Researcher: The target is a polymerase nucleotidyl transferase domain-containing protein from Cyanobacteriota. Its sequence is: MIPFSQIQAFSQQIAERFEPERIILFGSYACGEPNKNSDVDLLVILPFEELPVHKAIEIRQRVPATFPLDLIARTPEQIQQRLEMGDFFIQDILNNGQVLYEAHHSRMD

The binder is a nanobody, numbered sequentially along its chain, starting as: QVQLVESGGGLVQAGGSLRLSCAASGSTLSRFNTGWYRQAPGKQRELVAAIYTSGKTKYADSVKGRFTLSRDNAKNTVYLQMNSLKPEDTAVYYCNVLLLDEYWGQGTQVTVSS

Predicted starting complex, target first:
Amino acid sequence: MIPFSQIQAFSQQIAERFEPERIILFGSYACGEPNKNSDVDLLVILPFEELPVHKAIEIRQRVPATFPLDLIARTPEQIQQRLEMGDFFIQDILNNGQVLYEAHHSRMD
Amino acid sequence: QVQLVESGGGLVQAGGSLRLSCAASGSTLSRFNTGWYRQAPGKQRELVAAIYTSGKTKYADSVKGRFTLSRDNAKNTVYLQMNSLKPEDTAVYYCNVLLLDEYWGQGTQVTVSS
């Protein structure tokens, strides 16, 4: 099982390189029932223009994990669109996930 | 890469039942969070049922109590049992891997007549 401190340190490396809005831990590691075969599940919310799968690959290549990882990249707009569609899986992640990183947003100047 | 094929749709009278199948190839389906979505004409696609890798299931409020998801790991297939069908359940139904759902198959049509 992967210690939480390793997961948090990994998320900080992503934050330094990519300056996301949020990084959210979800799945079994967030809900407290991981086993030895569980992946760490991360949702990284940041602006980008690529397909989400391509952005996720870029993040994994630039910040390699030392543990089994499912990393999902989404733009804030994609998250909002899913919420408007009633996507309860996204709602669960946002409501019950553990926020590992959240950017401080300046007011619009 | 997992490939998913939906089947089991059809025409049914209100109050009837249908069972949809989502057969996977190319990877083991139990390694993914899998969901059923539906899209009625002129509406956005919506998630109606999900089965997580743990086996836990969750449902949209509009189908809770009427739809049941199950997974048969030996057949690498997820099933959606739809009971007490209503005309408003009429839609094309799609299965996909949650949050990795950038690509969609043809789906399976469900039509519920009154």
């Amino acid at each position: 099982m992967i210690p939480f401190s390793q997961i948090q340190a990994f998320s900080q490396q992503i934050a330094e390189r990519f300056e996301p809005e949020r990084i959210i831990l979800f799945g079994s590691y967030a809900c407290g029932e991981p086993n030895k075969n569980s992946d760490v599940d991360l949702l990284v919310i940041l602006p980008f223009e690529e397909l989400p799968v391509h952005k996720a690959i870029e993040i994994r290549q630039r910040v390699p994990a030392t543990f089994p990882l499912d990393l999902i990249a989404r733009t804030p707009e994609q998250i909002q669109q899913r919420l408007e569609m009633g996507d309860f899986f996204i709602q669960d992640i946002l409501n019950n996930g553990q926020v590992l990183y959240e950017a401080h947003h300046s007011r619009m100047d | 890469q997992v490939q998913l094929v939906e089947s089991g749709g059809g025409l049914v009278q209100a109050g009837g039942s249908l069972r949809l199948s989502c057969a996977a190839s190319g990877s083991t389906l139990s390694r993914f969070n899998t969901g059923w979505y539906r899209q009625a004409p002129g509406k956005q696609r919506e998630l109606v049922a999900a089965i997580y890798t743990s086996g836990k299931t969750k449902y949209a409020d509009s189908v809770k109590g009427r739809f049941t998801l199950s997974r048969d790991n030996a057949k690498n297939t997820v099933y959606l049992q739809m009971n007490s069908l209503k005309p408003e359940d009429t839609a094309v139904y799609y299965c996909n891997v949650l949050l990795l759902d950038e690509y969609w198959g043809q789906g399976t049509q469900v039509t519920v007549s009154s």

What is the site like?

Modeller: Mostly helical, with target Phe88 and Phe89 forming a hydrophobic patch and target Arg74, Arg82 and Asp92 supplying charges. Every structure and binding effect here is computed rather than measured.

Researcher: Each step modifies the incumbent, the best design so far. What is the expected effect of N33D+A50L+L98I+L99Y?

Modeller: It is expected to diminish binding. Originally, binder Asn33 and Leu98 touch target Phe89, binder Ala50 meets target Phe88, and binder Leu99 nestles among target Phe26, Ile72, Phe89, Ile90 and Ile93. Larger side chains may crowd these surfaces, but the variant cannot be placed reliably.

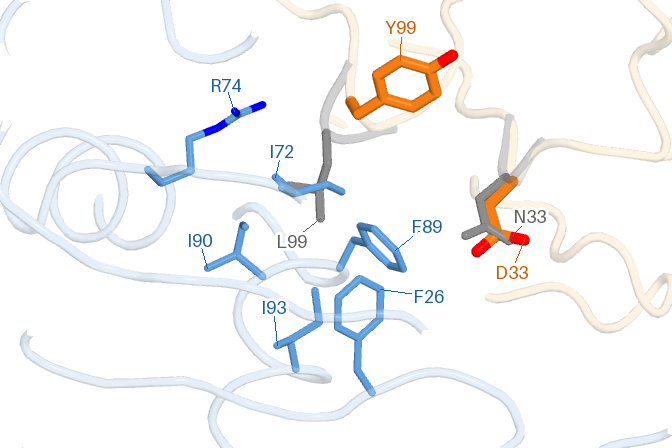
L99Y and N33D overlaid on the earlier pose near target Phe26, Ile72 and Phe89, with old side chains gray, new ones orange and target residues blue. These views use one predicted model apiece and draw its polar contacts as dashes; only those that persist from model to model count as bonds in the text.

Researcher: Does A50L+Y52E bind more poorly or more strongly than the incumbent?

Modeller: More poorly, by prediction, with an uncertain pose. Binder Tyr52, in CDR2, rests against target Phe89 and hydrogen-bonds to target Asp92. Glutamate could repel that aspartate, while leucine might crowd target Phe88.

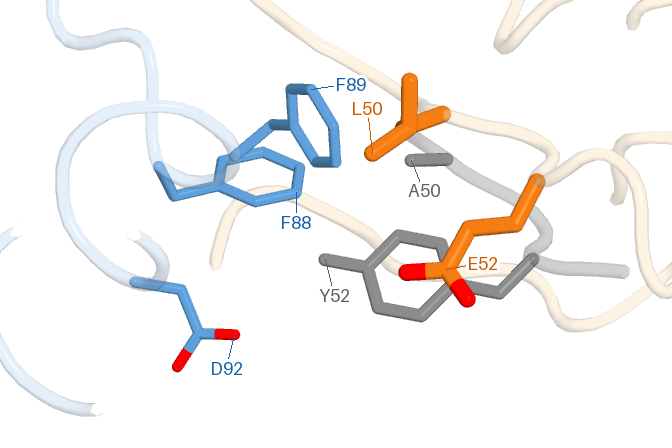
A50L and Y52E with target Phe88, Phe89 and Asp92.

Researcher: What verdict would you give Y52D+Y59M+L99V+D101L?

Modeller: Unfavourable; predicted binding goes down. No dependable pose emerges, but leucine cannot keep binder Asp101's salt bridges to target Arg74 and Arg82, and an acid again replaces binder Tyr52. Either could contribute.

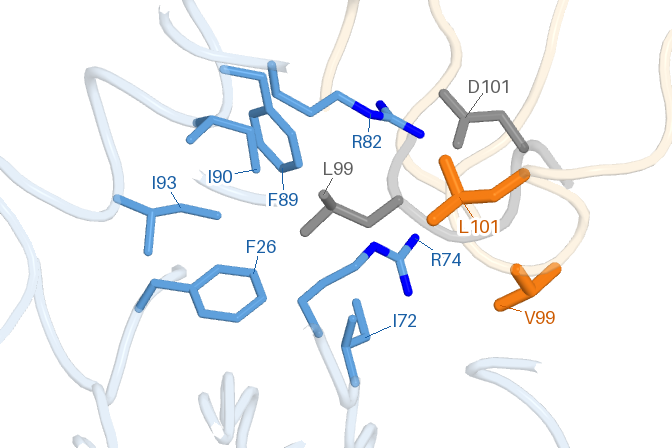
L99V and D101L overlaid on the earlier pose near target Ile72, Arg74 and Arg82.

Researcher: What should K58N+L99Y do to binding?

Modeller: It is expected to diminish it greatly. Asparagine lacks the charge that pairs binder Lys58 with target Asp92, and tyrosine may fit poorly where binder Leu99 sits. The new contacts are uncertain.

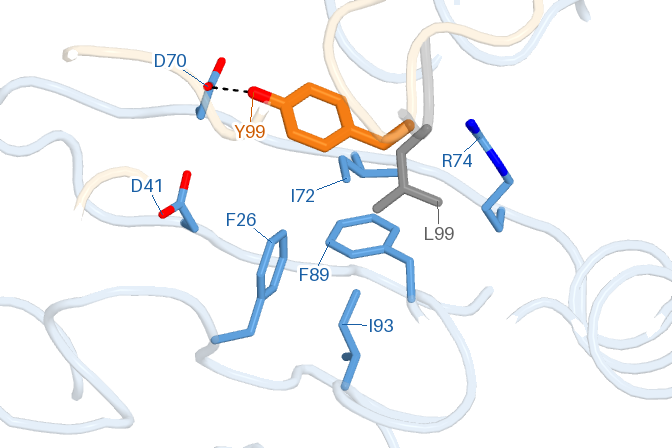
L99Y with target Phe26, Ile72, Arg74 and Phe89.

Researcher: My colleague asks how K58R+L99G compares with the incumbent.

Modeller: It is predicted to bind far more strongly and becomes the incumbent. Binder Arg58 keeps the contact with target Phe88 and the salt bridge to target Asp92. Binder Gly99, in CDR3, gives up leucine's hydrophobic contacts but retains the backbone hydrogen bond to target Arg74. Binder Asn33 loses its packing against target Phe89, and binder Glu102 its bridge to target Arg74. These losses do not explain the gain. Arginine may pair better, or glycine may relax the loop.

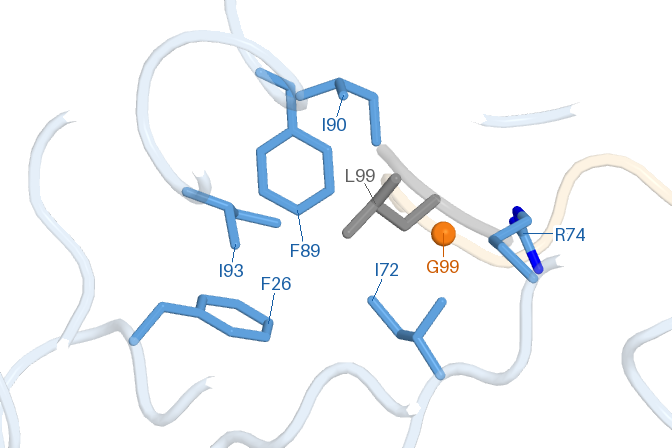
L99G with target Phe26, Ile72, Arg74 and Phe89.

Researcher: Your verdict on T57I+L100A?

Modeller: Favourable; predicted binding goes up, and both swaps carry forward. Neither position, in CDR2 and CDR3 respectively, touches the target consistently before or after, so the cause is unclear. Binder Tyr52 does gain packing against target Asp92, perhaps indirectly.

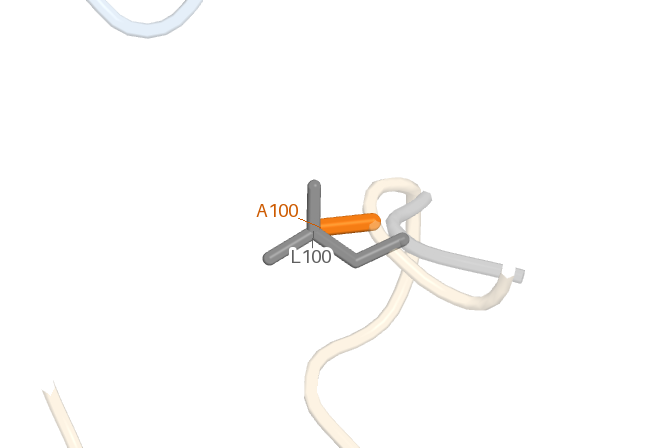
L100A, with no target residue close enough to draw.

Researcher: What do you expect from N33L+G99E+D101S+Y103F?

Modeller: Much weaker predicted binding, without a trustworthy pose. Serine removes the charge linking binder Asp101 to target Arg74, and replacing binder Gly99 may strain the backbone that bonds to the same arginine.

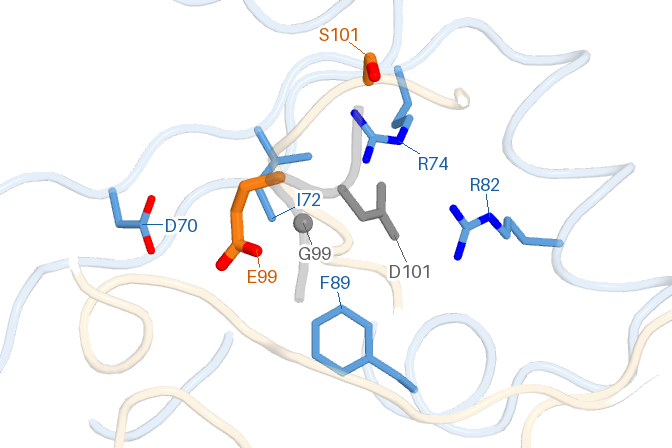
G99E and D101S with target Asp70, Arg74 and Arg82.

Researcher: Is Y52W+L98E+D101S+E102S stronger or weaker than the incumbent?

Modeller: Far weaker, as modelled. Binder Tyr52 and Leu98 both lean on target Phe89, binder Asp101 pairs with target Arg74, and binder Glu102 bonds to the backbone of target Val53. With all four replaced and no clear pose, no swap can be singled out.

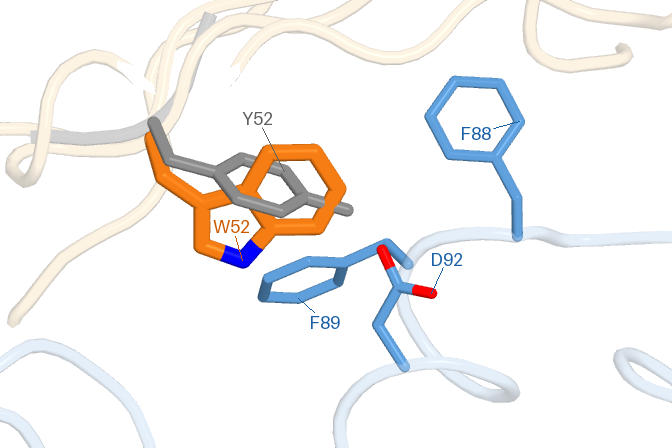
Y52W overlaid on the earlier pose near target Phe88, Phe89 and Asp92.

Researcher: How would you judge R31I+N33T+L98D+Y103S?

Modeller: Unfavourable; computed binding drops sharply. Of these binder residues, only Leu98 makes substantial contact, with target Phe89. A short, charged aspartate may suit that ring poorly, although the variant's placement is unresolved.

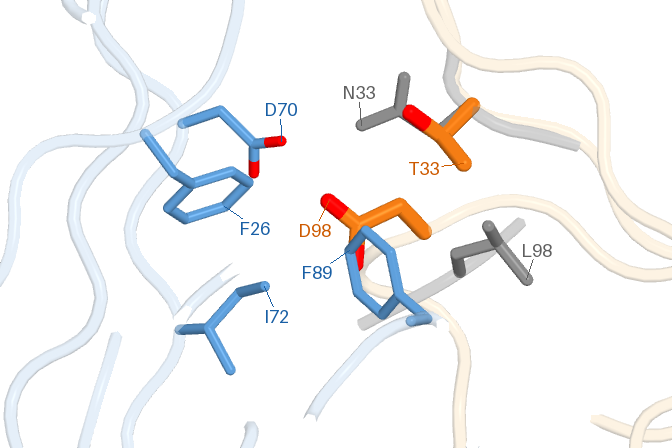
L98D and N33T overlaid on the earlier pose near target Phe26 and Phe89.

Researcher: What is the expected effect of Y52K+S54D?

Modeller: A large predicted loss of binding. Binder Ser54 has no lasting contact, whereas binder Tyr52 engages target Phe89 and Asp92. Losing the ring may matter, but so may the added acid, and no reliable pose settles it.

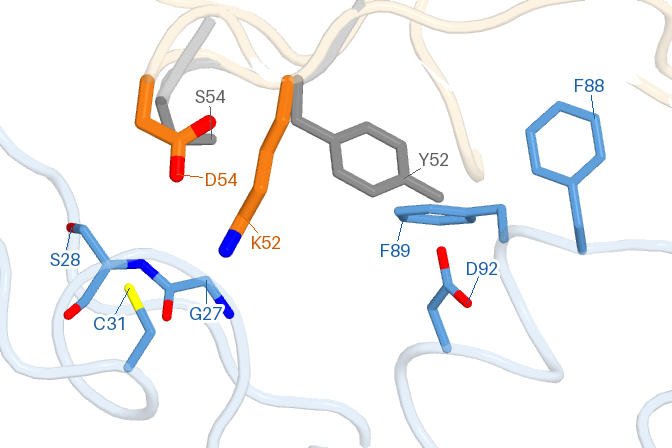
Y52K and S54D overlaid on the earlier pose near target Ser28, Phe89 and Asp92.

Researcher: My colleague wonders whether L98E+E102D binds more strongly or more poorly.

Modeller: Far more poorly, by prediction. The pose shifts. Binder Glu98 still touches target Phe89 and bridges to target Arg74 and Arg82, but lies near negatively charged target Asp87. Binder position 102 trades target Val53 for a bridge to target Arg82. Other contacts form too, yet binder Gln44, Leu47 and Ala50 lose packing against target Met85, Phe89 and Phe88, respectively. Those losses and the repulsion may outweigh the new bridges.

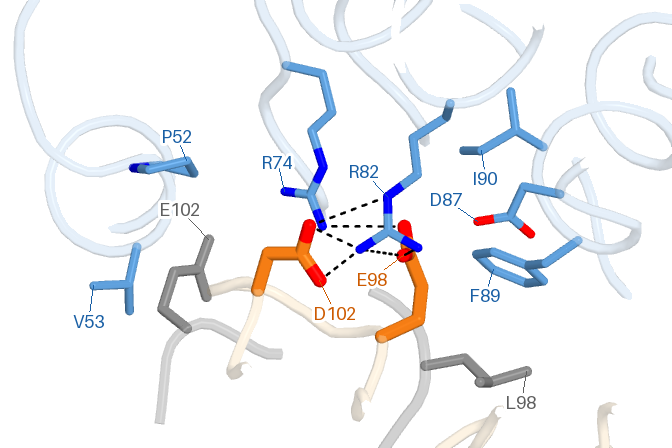
L98E and E102D with target Val53, Arg74, Arg82 and Asp87.

Researcher: What verdict does Y52H+L98E+D101A+E102D get?

Modeller: Favourable; predicted binding rises, and all four swaps join the incumbent. The pose shifts again, with binder Glu98 and Asp102 both pairing with target Arg82. Binder His52 stays against target Phe89 but lets go of target Asp92, and binder Ala101 holds target Arg74 through its backbone instead of a salt bridge. Binder Tyr37, in the framework, engages target Arg82 and Met85.

Only Y52H+D101A separates this from the previous step, so one or both make the difference. Removing binder Asp101 may ease the crowding of acids in CDR3. Binder Ala50 also keeps its contact with target Phe88 this time.

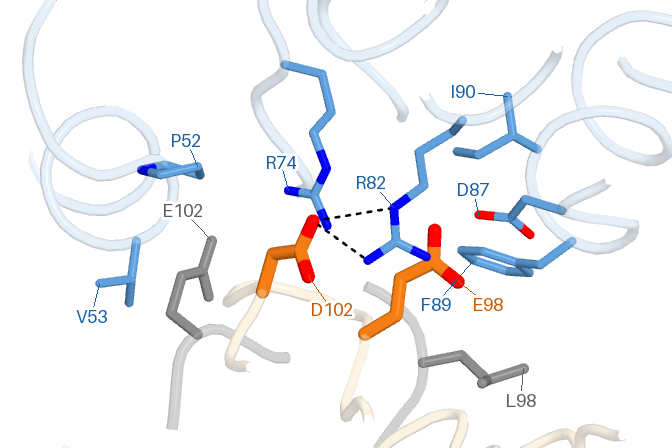
L98E and E102D with target Arg74, Arg82, Asp87 and Phe89.

Researcher: What effect should H52K+K56E have?

Modeller: Essentially none is expected, so the incumbent stays. Binder Lys52 keeps target Phe89 and adds contact with target Phe88 and a bridge to target Asp92. Binder position 56, previously unengaged, puts an acid near that aspartate, possibly cancelling a gain.

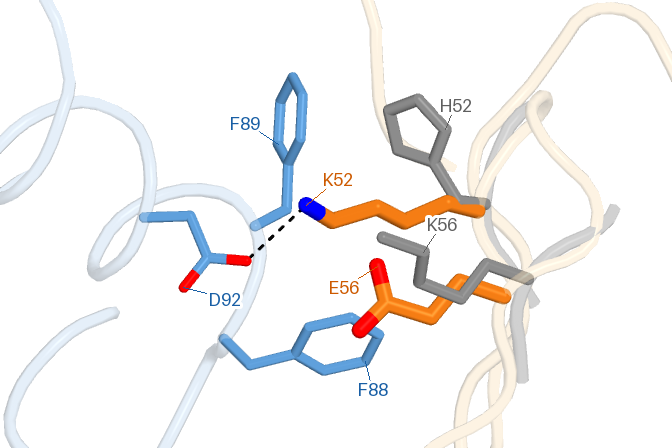
H52K and K56E with target Phe88, Phe89 and Asp92.

Researcher: Does T28P+K56E bind better or worse than the incumbent?

Modeller: Worse, as computed. Binder position 28, in CDR1, has no steady contact either way, and binder Glu56 only grazes target Phe89. Binder Ala50 gains packing on that ring while binder Glu98 loses it, and binder Trp104 slips off target Arg82. The effect may be indirect.

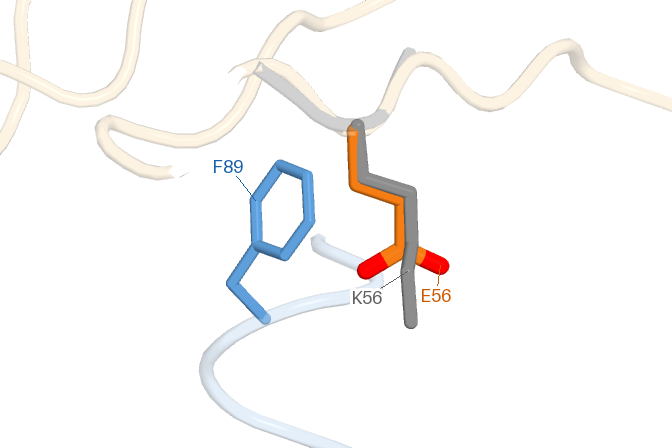
K56E with target Phe89.

Researcher: And your verdict on R58K+A100P?

Modeller: Unfavourable; predicted binding falls steeply. Binder Lys58 still meets target Phe88 but lacks arginine's bridge to target Asp92. Binder Ala100 by now shares a backbone hydrogen bond with target Val53. Proline, which has no amide hydrogen, loses it and bonds to target Arg74 instead. Either loss could be responsible.

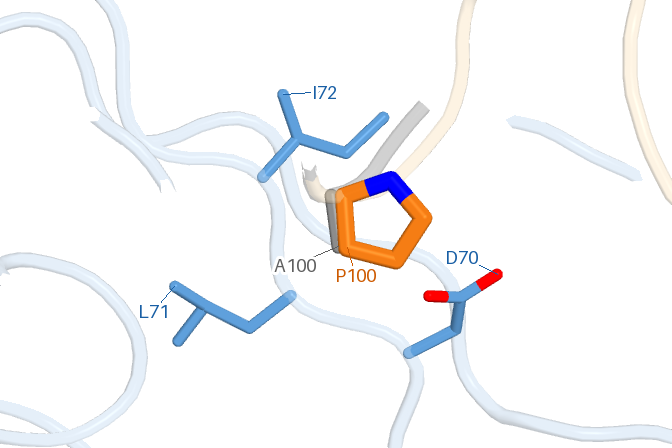
A100P with target Asp70, Leu71 and Ile72.

Researcher: What is expected of H52F+R58S+E98T+D102E?

Modeller: It is expected to diminish binding greatly. The pose is uncertain, but serine and threonine cannot reproduce the salt bridges from binder Arg58 to target Asp92 and from binder Glu98 to target Arg82, which plausibly contributes.

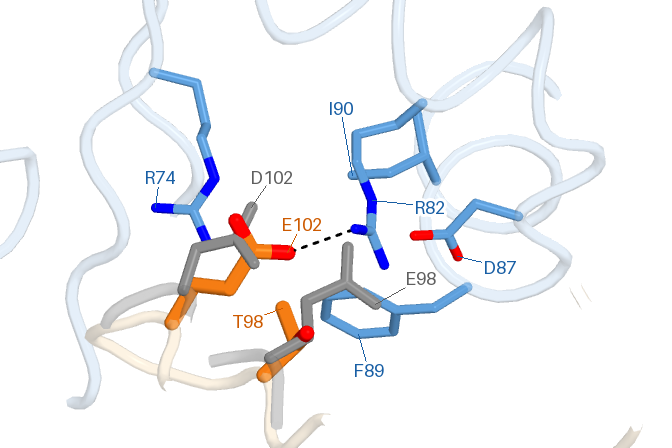
E98T and D102E with target Arg74, Arg82 and Phe89.

Researcher: How does E98L+D102W compare with the incumbent?

Modeller: It is predicted to bind far more poorly, with no convincing pose. Both acids that pair with target Arg82 disappear. Leucine serves at binder position 98 in earlier incumbents, so the trouble may be the changed context or the bulky tryptophan.

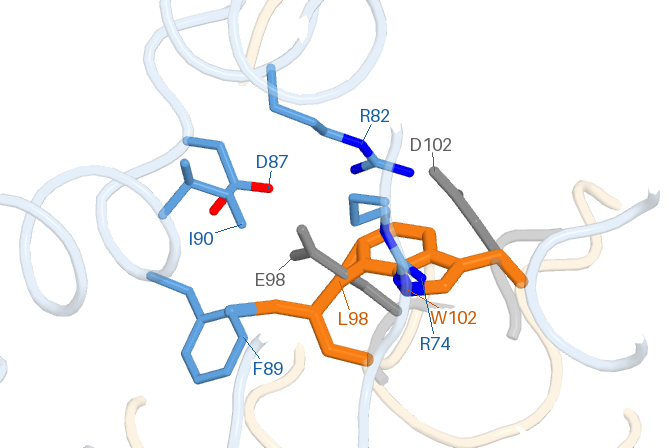
E98L and D102W with target Arg74, Arg82 and Phe89.

Researcher: Which design is best overall?

Modeller: The one carrying Y52H+T57I+K58R+L98E+L99G+L100A+D101A+E102D. It has a confidently modelled interface and is predicted to bind far better than the start: QVQLVESGGGLVQAGGSLRLSCAASGSTLSRFNTGWYRQAPGKQRELVAAIHTSGKIRYADSVKGRFTLSRDNAKNTVYLQMNSLKPEDTAVYYCNVEGAADYWGQGTQVTVSS

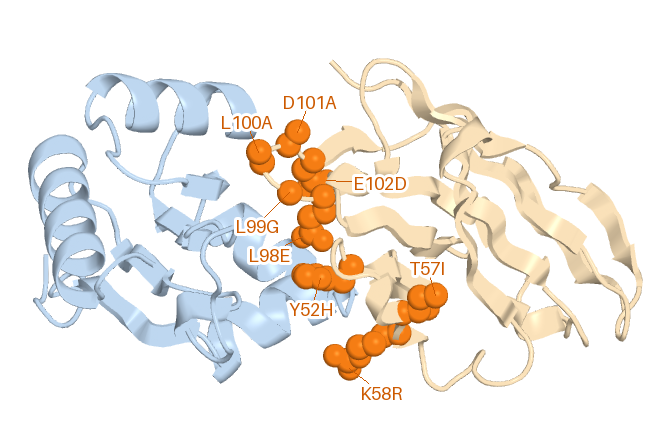
The whole final complex, with the target pale blue, the binder pale orange and side chains that differ from the start as orange spheres.

Researcher: What does this target want from a binder?

Modeller: The predictions favour covering target Phe88 with binder Leu47, a small Ala50 and Arg58, which also pairs with target Asp92. Binder Asn33 and His52 cover target Phe89. Binder Glu98 and Asp102 supply acids for target Arg82, an arrangement favoured only once Y52H+D101A accompanies it, while the binder's aromatic Tyr37 and Trp104 engage that arginine and target Met85. Small residues at binder positions 99 to 101 offer backbone hydrogen bonds to target Arg74 and Val53.

The predictions disfavour variants with acids at binder position 52, leucine at 50, tyrosine at 99, proline at 100 or an uncharged residue at 58. Since swaps come in groups, these preferences are inferences, and an added salt bridge does not guarantee better predicted binding.